# Side-chain replacements in a minibinder against a Ger(x)C family spore germination protein

The target is a Ger(x)C family spore germination C-terminal domain-containing protein from Bacillaceae.

Target sequence: MNTSAVFKGTKFKAVLNRDETRLLNELLNPKKTTLINVGKGKNQFYISAGNTKTDMKIVVPKNKKPYVDVHIKVKGFIEESKKSLYQDRELKEYEKKASIIMSSRTKKFLERLQELNVDPLGLELNYQAKYGVTKKVIDKWEEIYPKLELRVKSEVILKGTCTIY

Starting binder sequence: MSIDELADAFINMLKKKKSVYVKGRYKIESDGFKIYIFTSKRDLTYVLQMPEDIAKSLSEEELVELGRRVLEKFAKLREEAEEEAEEEE

Predicted complex (target, then binder):
Amino acid sequence: MNTSAVFKGTKFKAVLNRDETRLLNELLNPKKTTLINVGKGKNQFYISAGNTKTDMKIVVPKNKKPYVDVHIKVKGFIEESKKSLYQDRELKEYEKKASIIMSSRTKKFLERLQELNVDPLGLELNYQAKYGVTKKVIDKWEEIYPKLELRVKSEVILKGTCTIY
Amino acid sequence: MSIDELADAFINMLKKKKSVYVKGRYKIESDGFKIYIFTSKRDLTYVLQMPEDIAKSLSEEELVELGRRVLEKFAKLREEAEEEAEEEE
């Protein structure tokens, strides 16, 4: 498992732990197959995700607070050794739990990045692609990013259980 | 592996392997190492990813030194690329 060191210019800003590094990679490389840890302790489970899709849209309304809409869609299977068959009701419960946990983790991670004033996801590039690259537009990002409202929504779709032989 | 050797490993990935350029990002991955570089007109943000065993062997001071050496080598690589482009004109 990997650990990340984040730098801004000549300054070392942070070490991201294993879970944060995994989340950063998932957000940057949404089509790559990954194993997603959900929950803690006895109720912990893993999702074997065949594909993750992430969309991040920067919105700067004329007279309202700027925000980013983050939509994460995960399709996969439960990594389960104790139960080979789940009822649809059980899968929907796991999907809901996973969606809530992933949204919370992602939002907390993004909040930490704002506090550190670093942009390893490259949200500034998304902003420039939408609003342009004039000096005025570029300079305004420094005011926008630390105060950007984070709207995170995760959608988890579970197809069943993945058994590894 | 020394800090300088580790810094060279990251930079050599940029030289040898085709970077995937997506929305102003360079991404290279080899043997559990990854580097992301985000260049804007104002600033540079970069992320060095390495195996946990290697990361745990480095103190925070060593991580700072690693980042500084990678940045220095990257800046030199950019200067060389800019000089080559000007000569071809």

All structures and outcomes here are predictions, with no binding experiments behind them.

## 1. R25M and F38Y

The R25M/F38Y mutant ranks about level with the starting design and is not kept. In the binder's first strand, Met25 gives up arginine's hydrogen bonds to the backbone of target Leu121 and Gly122. In its second, Tyr38 retains the ring's packing, reaches target Leu125 and hydrogen-bonds to the backbone of target Pro120. Loss and gain may cancel.

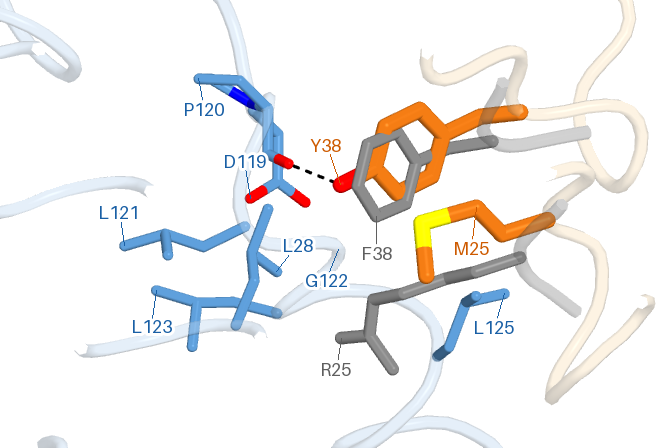
R25M and F38Y near target Pro120, Leu121, Gly122 and Leu125, with old side chains gray, new ones orange and target residues blue. Throughout, dashed lines are the polar contacts of just the one model drawn; the discussion ignores those that don't recur across predictions.

## 2. Y46T and L48K

With Y46T and L48K, predicted affinity falls sharply. Tyr46 and Leu48, in the binder's third strand, originally pair with the backbone of target Phe7 and Ala5, and both lie against Phe7. The mutant cannot be placed reliably, perhaps because polar side chains suit this hydrophobic surface poorly.

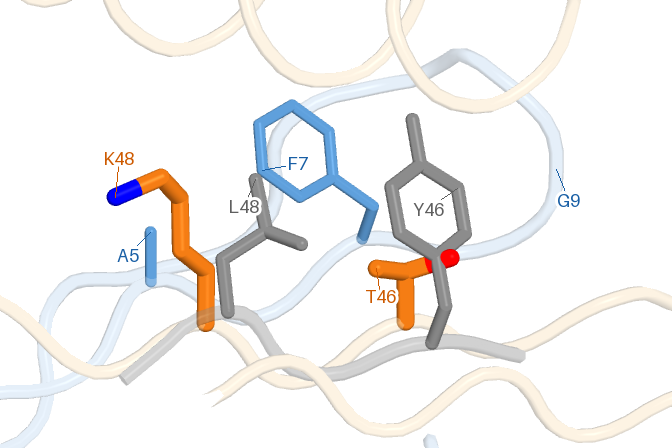
Y46T and L48K beside target Ala5, Phe7 and Gly9.

## 3. Q49E

Q49E ranks better and becomes the best design so far. In the binder's third strand, Gln49 hydrogen-bonds to target Ser4 and Asn25; Glu49 bonds to Asn2 and Asn25, still resting against Ser4 and Thr21. The carboxylate may be a better acceptor for these two amides.

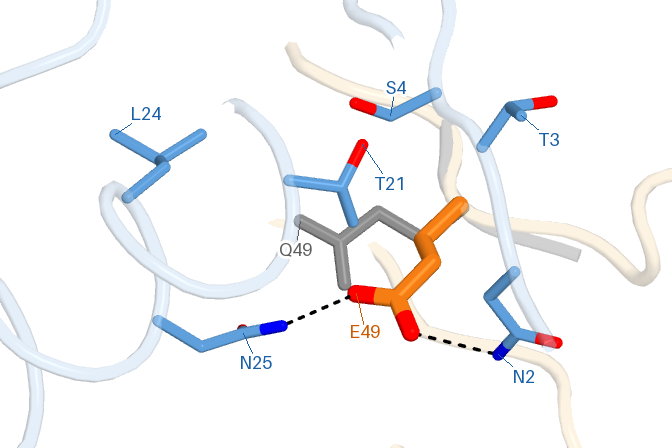
Q49E among target Asn2, Ser4, Thr21 and Asn25.

## 4. Y36V and L48I

The modelled interaction gets weaker with Y36V and L48I. Tyr36, in the binder's second strand, hydrogen-bonds to target Asn25 and Asn29 and covers Leu28, whereas valine only grazes Leu28. Binder Ile48 keeps leucine's contacts. The missing tyrosine is a plausible cause, though neither replacement is isolated.

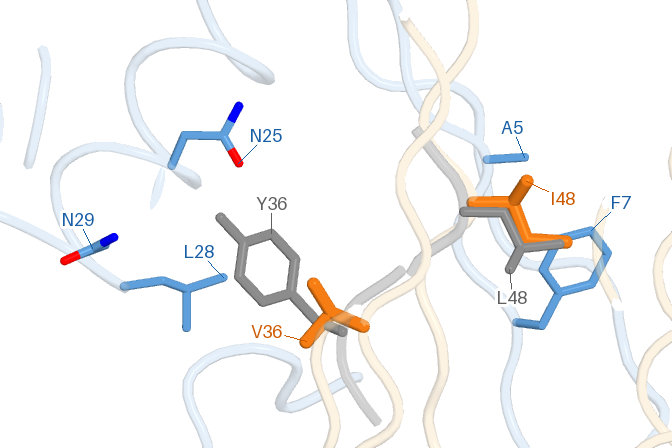
Y36V and L48I with target Phe7, Asn25, Leu28 and Asn29.

## 5. K41H and L48V

Together, K41H and L48V rank far worse. Binder loop residue His41 still meets target Ile138, and binder Val48 keeps its contacts with target Ala5 and Phe7. Elsewhere, binder Phe38 leaves target Pro120 and binder Gly32 loses its bond to target Asn2, but the contacts do not clearly explain so large a drop.

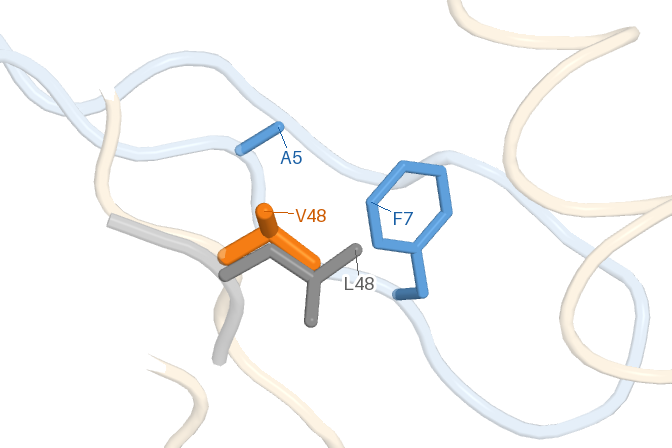
L48V beside target Ala5 and Phe7.

## 6. E49K and M50V

E49K with M50V is predicted to be very harmful. Previously, binder Glu49 bonds to target Asn2 and Asn25, and binder Met50 pairs with the backbone of target Thr3; the mutant has no dependable binding arrangement. Exchanging an acceptor for a positively charged donor could be responsible, but the valine may contribute.

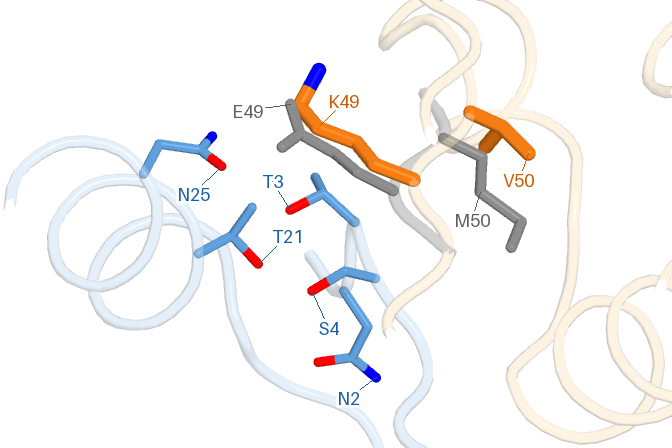
E49K and M50V near target Asn2, Thr3 and Asn25.

## 7. M50E

Predicted affinity falls with M50E. Binder Glu50 loses the backbone hydrogen bond to target Thr3 and only brushes Met1 and Asn2, while binder Val47 parts from target Val6. A charge here may loosen this end of the strand pairing.

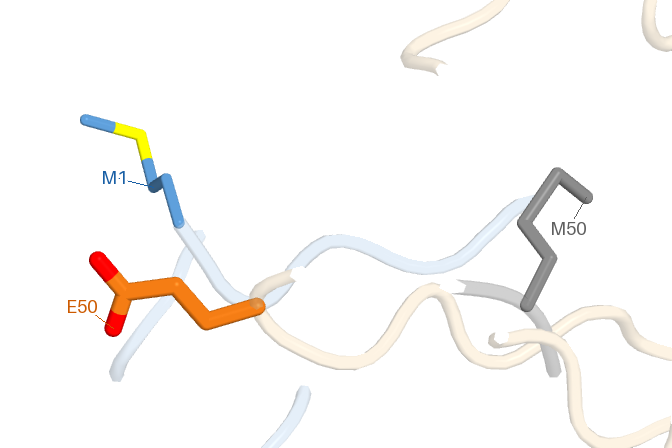
M50E near target Met1, with the old binder overlaid on the new pose.

## 8. E52K

E52K makes the modelled interaction much weaker. Glu52, in the binder's second helix, forms a salt bridge with target Arg18. Lysine keeps the backbone bond to target Met1 but loses the bridge, suggesting that this site favors a negative charge.

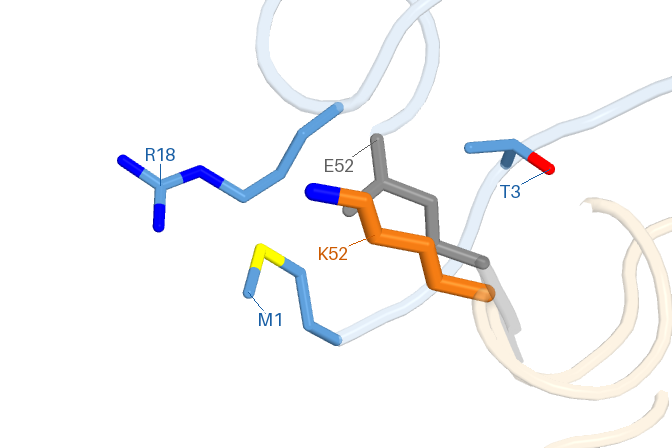
E52K with target Met1, Thr3 and Arg18.

## 9. L48M

The L48M mutant ranks worse. Like leucine, binder Met48 pairs with target Ala5 and lies against Phe7, so the contacts offer no explanation. Leucine's shape may fit more snugly than the flexible methionine.

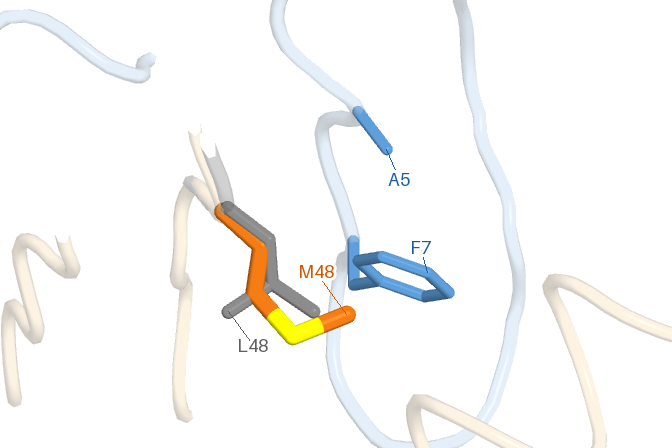
L48M next to target Ala5 and Phe7.

## 10. L48N

With L48N, predicted affinity falls steeply, and the binder's placement becomes uncertain. Asparagine is close to leucine in size but polar, which suggests that binder position 48 needs hydrophobic contact with target Phe7.

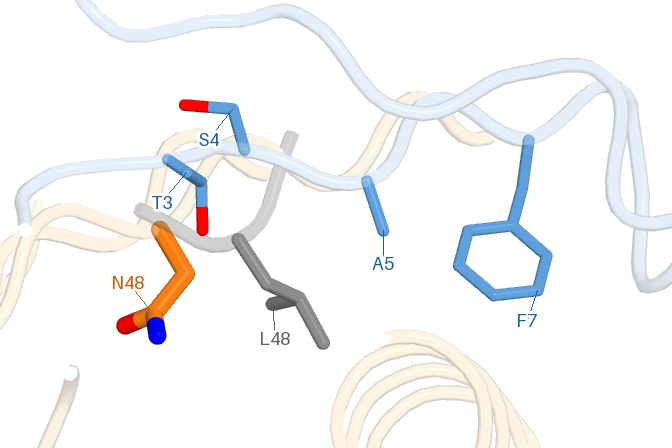
L48N near target Thr3, Ser4, Ala5 and Phe7.

## 11. G24I and L63Q

The combination of G24I and L63Q ranks far worse. Beforehand, binder loop residue Gly24 skims target Leu125, and Leu63, in the binder's third helix, sits against target Phe12. No reliable complex emerges for the mutant. Loop strain or lost hydrophobic packing could each be to blame.

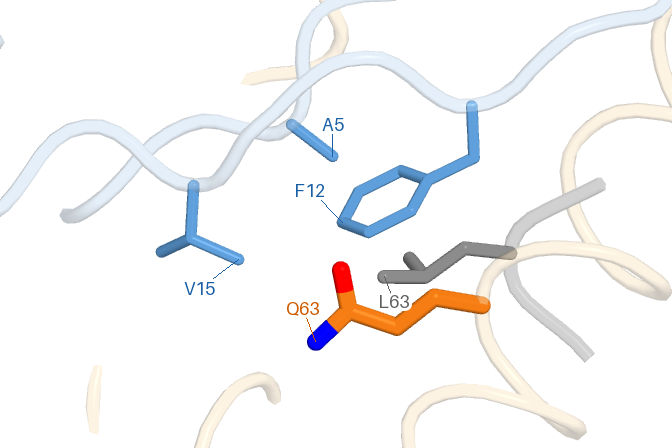
L63Q beside target Ala5, Phe12 and Val15.

## 12. G24N and E29K

G24N and E29K are jointly predicted to be helpful, and both are carried forward. Binder Asn24 lacks glycine's faint contact with target Leu125, and position 29, in the binder's first strand, has no lasting partner before or after. The contacts leave the gain unexplained.

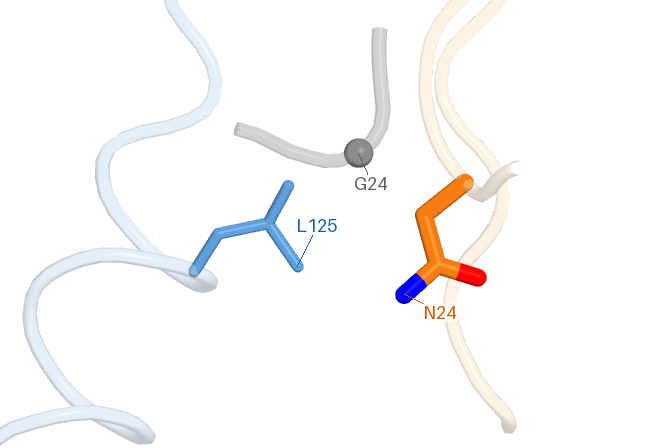
G24N near target Leu125.

## 13. K34R and D43N

Predicted affinity rises with K34R and D43N, which join the best design so far. In the binder's second strand, Arg34 trades lysine's hydrogen bond with target Asn25 for packing and remains near the like charge of target Lys32. In its third, Asn43 exchanges contact with target Lys8 for hydrogen bonds to Glu124 and Glu142. A neutral amide plausibly suits these acids better than aspartate, though either replacement could drive the gain.

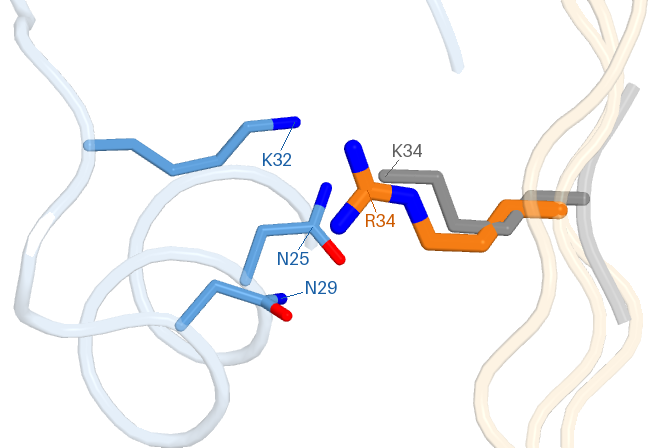
K34R with target Asn25, Asn29 and Lys32.

## 14. R34Q and R42Y

The modelled interaction gets far weaker with R34Q and R42Y. Binder Gln34 hydrogen-bonds to target Asn25 in place of arginine's packing. In the binder's loop, Tyr42 still touches target Ile138 but loses the salt bridge to Asp139 and contact with Glu142. Removing a positive charge from this acidic patch probably contributes.

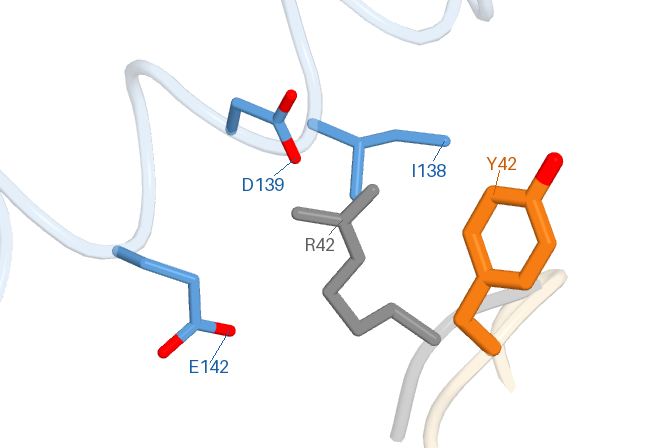
R42Y beside target Ile138, Asp139 and Glu142.

## 15. V22A and Y46I

The V22A/Y46I mutant ranks better and is adopted. Binder loop position 22 has no persistent target contact in either form, and binder Ile46 preserves tyrosine's backbone bond and packing with target Phe7. Binder Ser40 and Asn43 gain packing against target Glu124, as does binder Lys41 against target Val133. That loop may settle more closely, through either replacement.

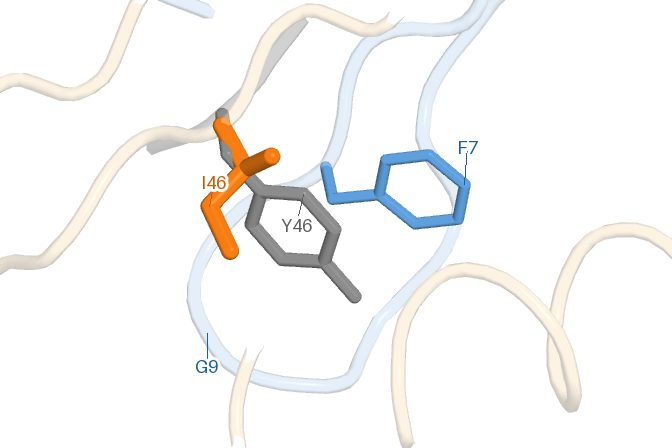
Y46I next to target Phe7 and Gly9.

## 16. R34Y and G67N

Pairing R34Y with G67N is predicted to be harmful. Binder Tyr34 loses arginine's contact with target Asn25 and scarcely reaches Asn2. Asn67, in the binder's third helix, meets target Phe7 more fully than glycine and bonds to the backbone of target Gly9. These gains may be outweighed by losses, including binder Lys27's bond to the backbone of target Leu28.

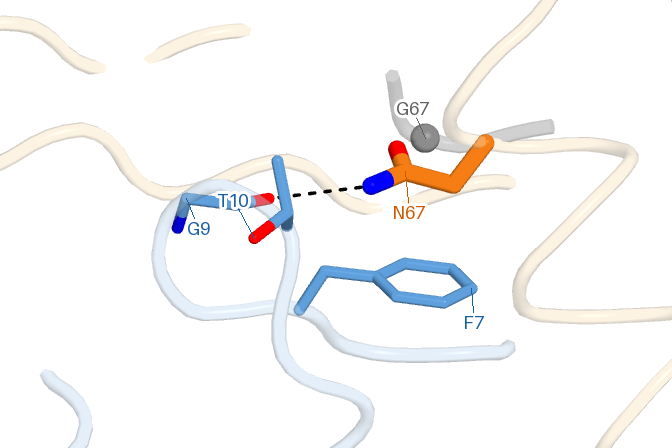
G67N near target Phe7, Gly9 and Thr10.

## 17. Y36S and E60N

Y36S and E60N lower predicted affinity. Binder Ser36 loses tyrosine's packing against target Leu24 and Leu28 and its bonds to Asn25 and Asn29. Asn60, in the binder's third helix, retains little of glutamate's contact with target Phe12. Both side chains may be too short.

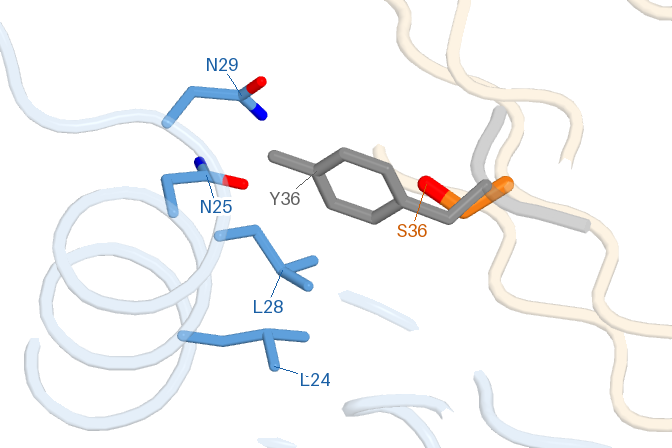
Y36S with target Leu24, Asn25, Leu28 and Asn29.

## The final design and what the predictions favor

The overall best is mutant 15, which carries V22A, G24N, E29K, K34R, D43N, Y46I and Q49E. It ranks far better than the start, and its interface is predicted with confidence.

Final binder sequence: MSIDELADAFINMLKKKKSVYAKNRYKIKSDGFRIYIFTSKRNLTIVLEMPEDIAKSLSEEELVELGRRVLEKFAKLREEAEEEAEEEE

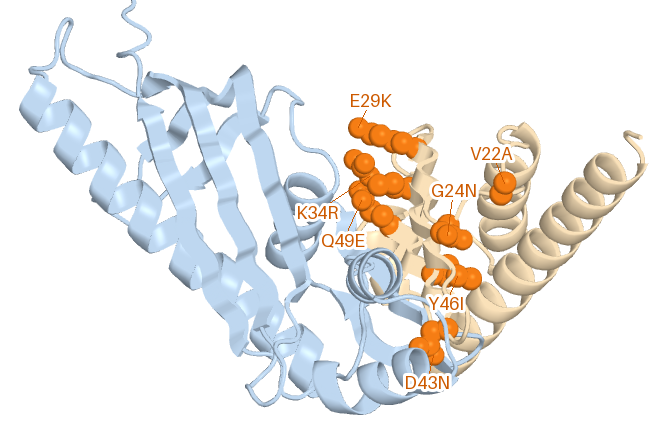
The final complex, with the target pale blue, the binder pale orange and side chains that differ from the start as orange spheres.

The predictions favor a binder strand whose residues 44, 46, 48 and 50 pair with the backbone of target Gly9, Phe7, Ala5 and Thr3. Hydrophobic side chains cover target Phe7: leucine is preferred at binder position 48, while isoleucine or tyrosine fits at 46. Single replacements also support binder Glu49 facing target Asn2 and Asn25, methionine over glutamate at 50, and binder Glu52 opposite target Arg18.

Evidence from paired replacements is less certain. It favors binder Tyr36 against the target helix bearing Asn25 and Leu28, binder Leu63 on target Phe12, and binder Arg34 by target Asn25. It also supports binder Arg42 and Asn43 as partners for the acidic target residues Asp139, Glu124 and Glu142.

The predictions chiefly disfavor a polar side chain at binder position 48, an acid at 50 and a positive charge at 52, and probably also lysine at 49 and small side chains at 36.